# Side-chain preferences of a minibinder against a Spirochaetales DNA methyltransferase

The binder covers an arginine-bearing helix on a Spirochaetales DNA methyltransferase, together with a neighbouring loop that presents a leucine and two glutamates. All structures and binding effects described here come from computation, with no experimental measurement behind them.

Target sequence: MSTPSTMAVVDCVRAIPPGRVASYGSIAAMSGNPSGASGARQVARILHSMSRTHNLPWWRVVKKDGSIALSEEGGLDLQRQLLEEEGVAFMEGGRVDMEEFGFY

Starting binder, 92 residues: METKAQKIFRIMQELLLELAKKYGLPEEYYEKIKAAFEKLYPKVTPDMTPDDVQMAVDYAFYRYFFEGVKIDLDELNAESEELYEKALAAAQ

Modelled complex:
Amino acid sequence: MSTPSTMAVVDCVRAIPPGRVASYGSIAAMSGNPSGASGARQVARILHSMSRTHNLPWWRVVKKDGSIALSEEGGLDLQRQLLEEEGVAFMEGGRVDMEEFGFY
Amino acid sequence: METKAQKIFRIMQELLLELAKKYGLPEEYYEKIKAAFEKLYPKVTPDMTPDDVQMAVDYAFYRYFFEGVKIDLDELNAESEELYEKALAAAQ
Repeated sequence: MSTPSTMAVVDCVRAIPPGRVASYGSIAAMSGNPSGASGARQVARILHSMSRTHNLPWWRVVKKDGSIALSEEGGLDLQRQLLEEEGVAFMEGGRVDMEEFGFY
Repeated sequence: METKAQKIFRIMQELLLELAKKYGLPEEYYEKIKAAFEKLYPKVTPDMTPDDVQMAVDYAFYRYFFEGVKIDLDELNAESEELYEKALAAAQ
């Protein structure tokens, strides 16, 4: 079983328009990688490695249920702020409505 | 008392620190990663799934790891998945 294509993931993330979000798993599927938790983890690692150097819209990627991944720095405020500035609304409990704002 | 989610977190951090040693991560980044793990551990709730826990651990680790190590991401992803499966088995 091959590992995900890094550049295919980068392309899928770069394609998410402002005001929309995608889950880690949906990006894995769209990039031709295995769906499910394993592919989602691989997408997350690519984002941690390449978002800055490739100017990726990393804040547009959320968990499957619309929640933001846990952060030790309270950086959830930054990702939420960036999304809200693009018109993405957060529901009670800090989740994005994936039916309304989901891209893939 | 340590929940199952916290146990997975702790085992993952141990395995990831060994991975960092394998790749020669400079000492200054070790301290940053350890500090991040210490801040996150009490935030791990019992209702978090193993996948949720793994995402949190990966965030704390890889944000600093990639500042100190250059690596083939396809190779790293394969190793990271092996570590995750090992942690799940050990936390059984």

Binder helices 3 and 4 face the target helix carrying R41 and R45, while binder helix 2 meets the target loop from L70 to E72. Each design is built on, and compared with, the current lead, which is initially the starting binder.

## 1. Position 40

Mutating L to K at position 40 leaves the ranking about level. In helix 2, leucine rests against target L70, S71 and E72, whereas lysine finds no lasting partner. Binder K39 and K43 also lose their loop contacts, so this patch appears to tolerate disruption.

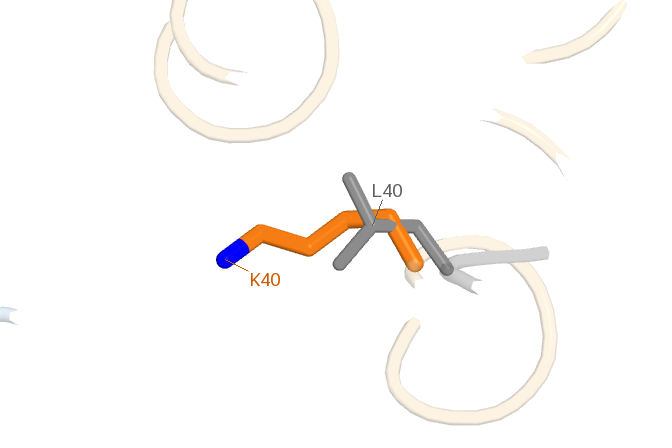
L to K at position 40, with the old binder overlaid on the new pose, the old side chain gray and the new orange; no target residue (otherwise blue) is near enough to appear. Dashes in these pictures mark polar contacts in a single prediction; the text goes by what most predictions agree on, which may be fewer bonds.

## 2. Position 52

With D to Q at position 52, the design ranks worse. This helix 3 aspartate forms a salt bridge with target K63, which neutral glutamine cannot reproduce. The variant cannot be placed reliably, suggesting that the charge pair helps locate the binder.

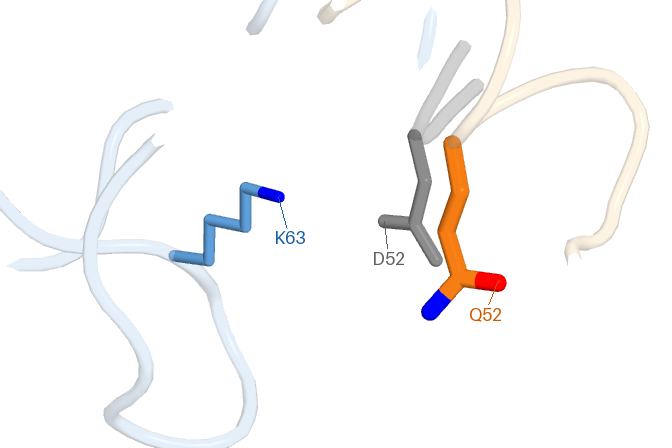
D to Q at position 52, beside target K63.

## 3. Position 81

E to W at position 81 is a predicted loss. From helix 4, glutamate hydrogen-bonds to target S38 and pairs with both R41 and R45. Tryptophan brings bulk without charge to this polar site, and the binding pose becomes uncertain.

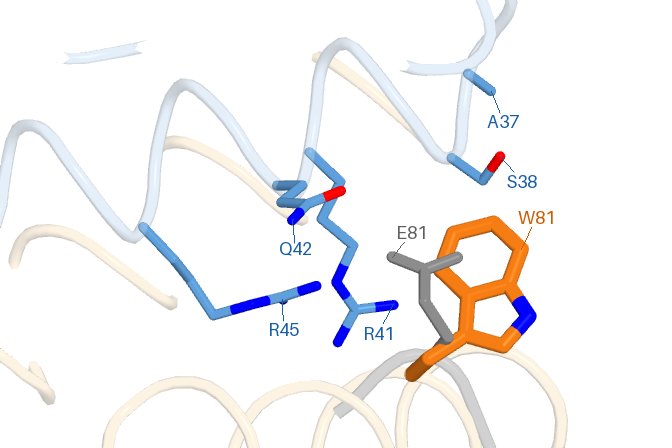
E to W at position 81, among target A37, S38, R41, Q42 and R45.

## 4. Positions 40 and 81

Combining L to M at position 40 with E to L at position 81 ranks lower. Methionine replaces the leucine at the target loop, and the arginine-pairing glutamate becomes hydrophobic. No dependable pose emerges. The lost charge is a plausible cause, but the two effects are not separated.

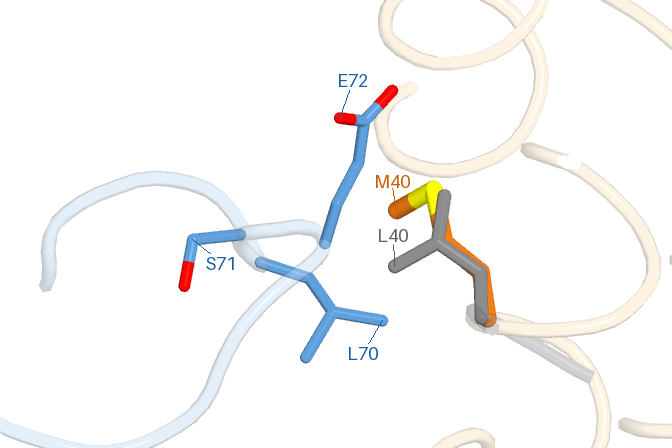
L to M at position 40, near target L70, S71 and E72.

## 5. Position 58

D to S at position 58 makes little difference to the prediction. The helix 3 salt bridge to target R45 disappears, and serine only grazes target H48. Binder N77 now lies against R45, which may offset the loss.

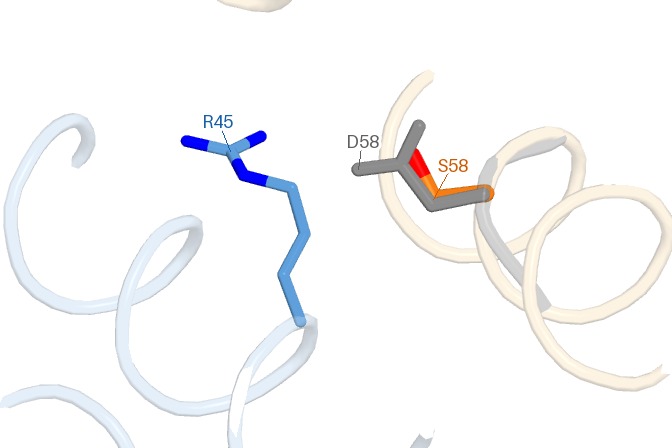
D to S at position 58, beside target R45.

## 6. Position 85

The ranking holds steady after E to D at position 85. Neither acid keeps a contact with the target, so shortening this helix 4 side chain has little to disturb.

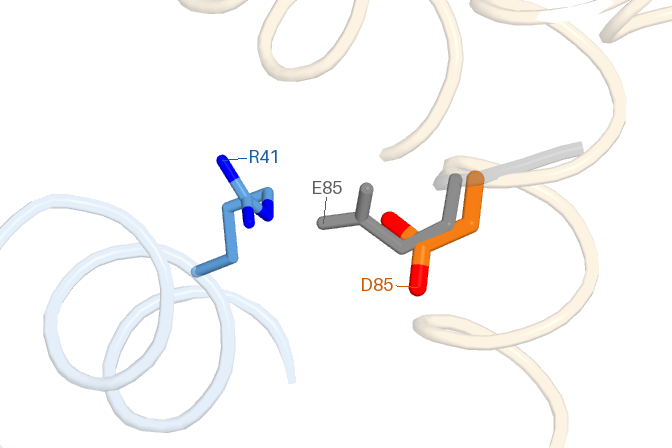
E to D at position 85, shown with target R41.

## 7. Position 58

D to K at position 58 comes out behind in the prediction. A positive charge replaces the acid paired with target R45, and the model no longer settles on a pose. Since serine is tolerated, repulsion is a likelier explanation than the missing salt bridge alone.

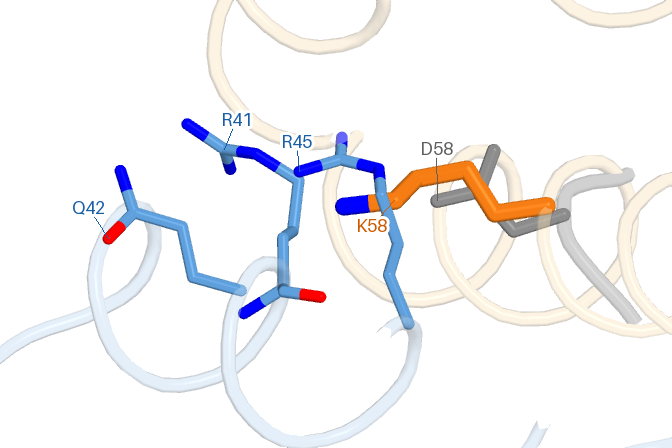
D to K at position 58, overlaid on the earlier pose, with target R41, Q42 and R45.

## 8. Positions 39 and 40

Together, K to Y at position 39 and L to T at position 40 rank about level with the current lead. The original residues touch the target loop between L70 and E72, and neither replacement stays in contact. Binder K43 also loses its hydrogen bond to the backbone of target S71, again suggesting a forgiving patch.

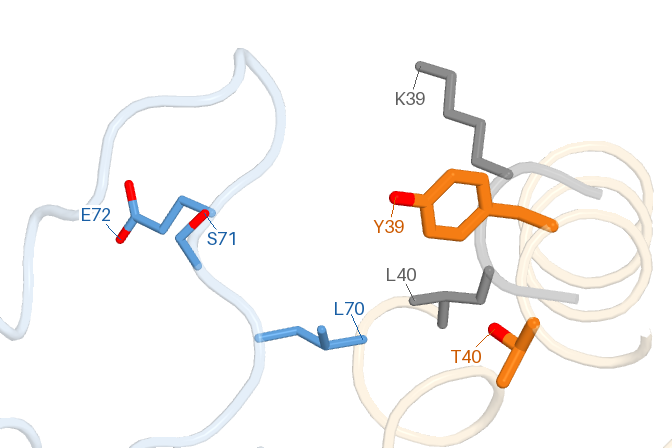
K to Y at position 39 and L to T at position 40, near target L70, S71 and E72.

## 9. Position 81

E to Y at position 81 makes binding less likely, by the model. Tyrosine can hydrogen-bond but cannot replace glutamate's salt bridges to target R41 and R45. Its own contacts are unknown because the pose is unreliable.

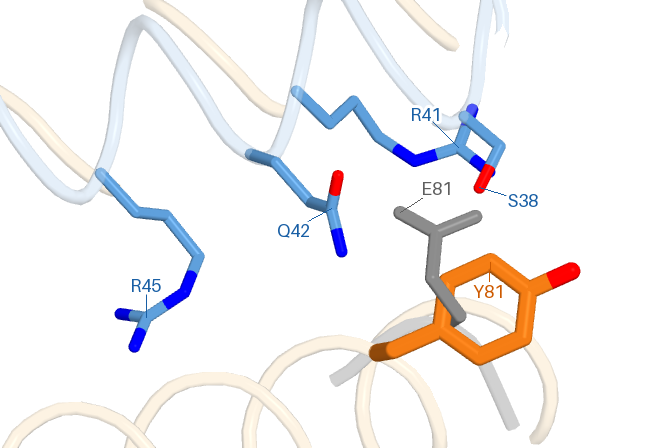
E to Y at position 81, with target S38, R41, Q42 and R45.

## 10. Position 81

E to A at position 81 ranks worse. Alanine removes the carboxylate without adding bulk, yet the placement is again doubtful. Small and large replacements thus fare alike, pointing to the lost interactions with target S38, R41 and R45 rather than to crowding.

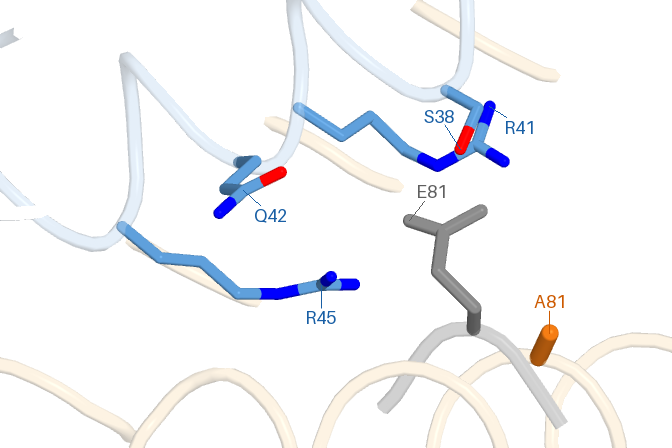
E to A at position 81, facing target S38, R41, Q42 and R45.

## 11. Position 59

Y to G at position 59 brings a large predicted gain, and the design becomes the current lead. The helix 3 tyrosine lies against target H48 and S71, whereas glycine merely brushes H48. Binder D58 gains packing against target R45, while binder K43, F66 and L73 each lose an interaction. Removing the ring may let the helix seat more comfortably, although the contacts alone do not explain the gain.

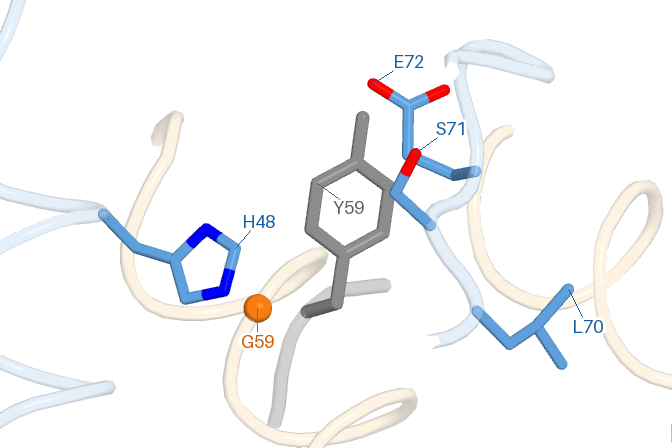
Y to G at position 59, among target H48, L70, S71 and E72.

## 12. Positions 40 and 74

The pairing of L to K at position 40 with D to T at position 74 ranks far lower. Lysine keeps contact with target L70 and E72 and hydrogen-bonds to the L70 backbone. In helix 4, threonine gives up aspartate's hydrogen bonds to target T3 and T6, scarcely reaching T3. The lysine's earlier neutrality casts suspicion on position 74, but that comparison uses a different background.

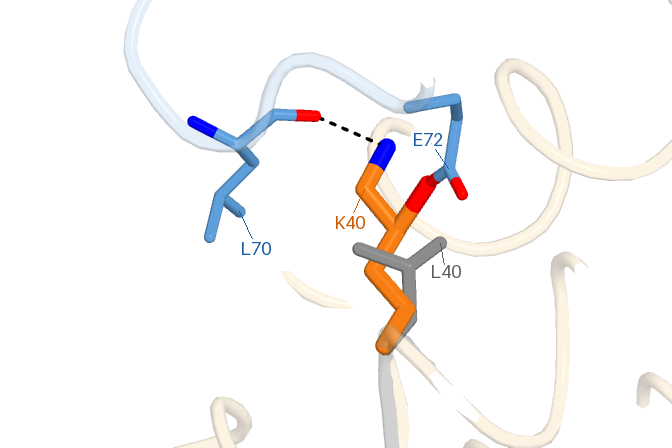
L to K at position 40, with the old binder overlaid on the new pose, beside target L70 and E72.

## 13. Positions 56 and 73

A to G at position 56 and L to F at position 73 jointly come out ahead in the prediction, and both are carried forward. In helix 3, glycine retains little of alanine's contact with target L70. In helix 4, phenylalanine reaches target Q42, R45 and I46, where leucine meets only I46. Binder K43 regains its hydrogen bond to the target S71 backbone. The ring may fill the surface more fully, though neither mutation is tested alone.

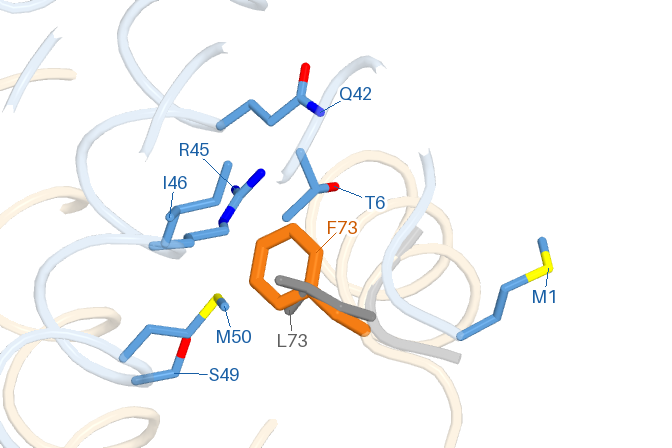
L to F at position 73, with target M1, T6, Q42, R45, I46, S49 and M50.

## 14. Position 77

N to D at position 77 leaves the ranking essentially unchanged, and asparagine stays. On helix 4, its hydrogen bond to target R45 becomes a salt bridge, and aspartate adds a hydrogen bond to target Q42. Binder D74 meanwhile loses its bond to target T3, so the changes may cancel.

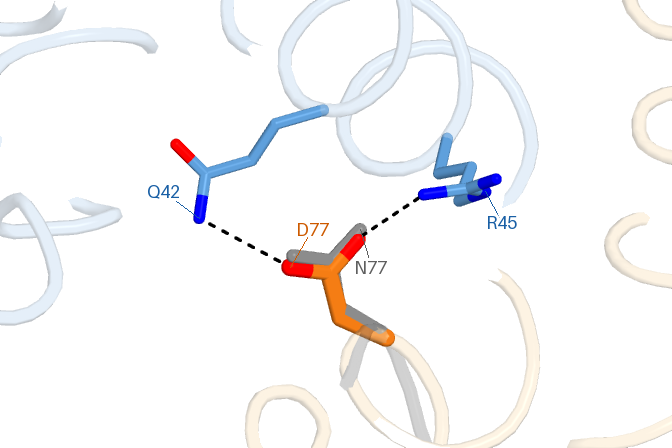
N to D at position 77, beside target Q42 and R45.

## 15. Position 51

For D to N at position 51, the prediction is a loss. The helix 3 salt bridge to target R41 becomes a neutral hydrogen bond, and binder M55 loses contact with target A69. The two side chains have similar shapes, so the charge probably matters.

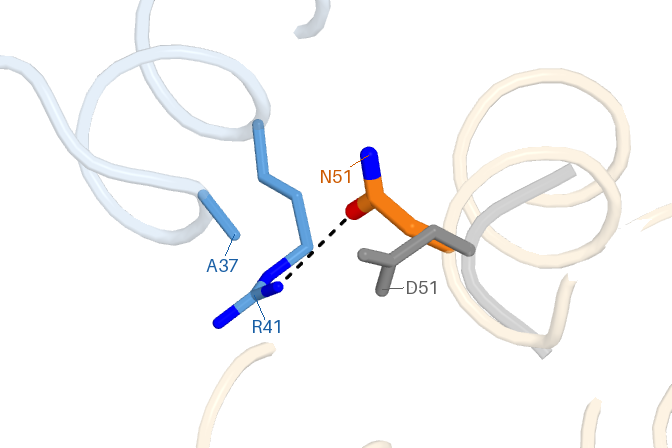
D to N at position 51, near target A37 and R41.

## 16. Position 72

D to P at position 72 ranks higher and yields a new current lead. In the loop before helix 4, aspartate hydrogen-bonds to the backbone of target M1, while proline has no persistent partner. Binder E81 also loses some packing against target R45. These losses cannot account for the gain, which may instead reflect a stiffer loop.

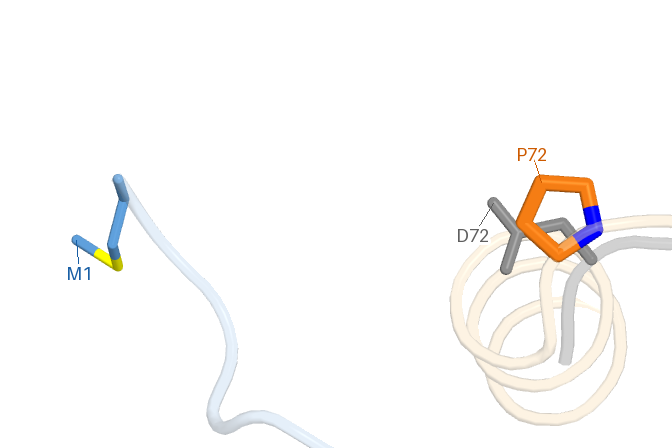
D to P at position 72, beside target M1.

## 17. Positions 66 and 84

With F to Y at position 66 and Y to D at position 84, the design falls far behind in the prediction. Either ring at position 66, in helix 3, touches target S49. In helix 4, aspartate trades tyrosine's packing against target R41 for salt bridges to R41 and R45. Binder M55 loses contact with target K63 and A69, and binder F73 with target Q42. The added charge pairs may not compensate for lost packing, but neither mutation can be blamed individually.

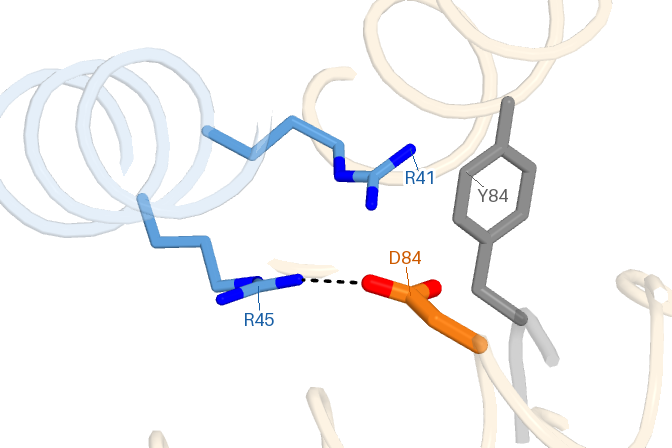
Y to D at position 84, with target R41 and R45.

## What the target favors

The best design overall is design 16, which combines G56, G59, P72 and F73. It ranks far above the starting binder and has a confidently predicted interface.

Final binder: METKAQKIFRIMQELLLELAKKYGLPEEYYEKIKAAFEKLYPKVTPDMTPDDVQMGVDGAFYRYFFEGVKIPFDELNAESEELYEKALAAAQ

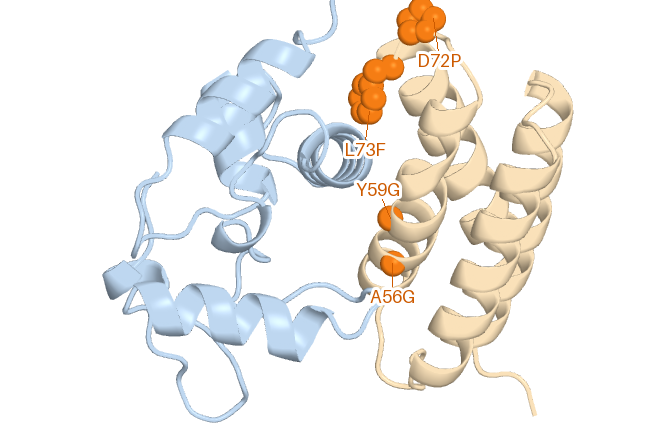
The final complex, with the target pale blue, the binder pale orange and the side chains that differ from the start as orange spheres.

The predictions favor acids at binder positions 51, 52 and 81, facing target R41, K63 and the R41/R45 pair respectively. Around these they favor glycine over tyrosine at position 59 and proline in the loop at 72. Phenylalanine at 73, against target Q42, R45 and I46, is favored together with glycine at 56. Binder F66, D74 and Y84 seem worth retaining, although the evidence comes only from paired mutations.

Binder positions 39, 40, 77 and 85 tolerate the alternatives tried in at least one design, and position 58 accepts serine. The predictions argue against neutralizing the three key acids, placing lysine at 58 opposite target R45, or assuming that another salt bridge will necessarily help.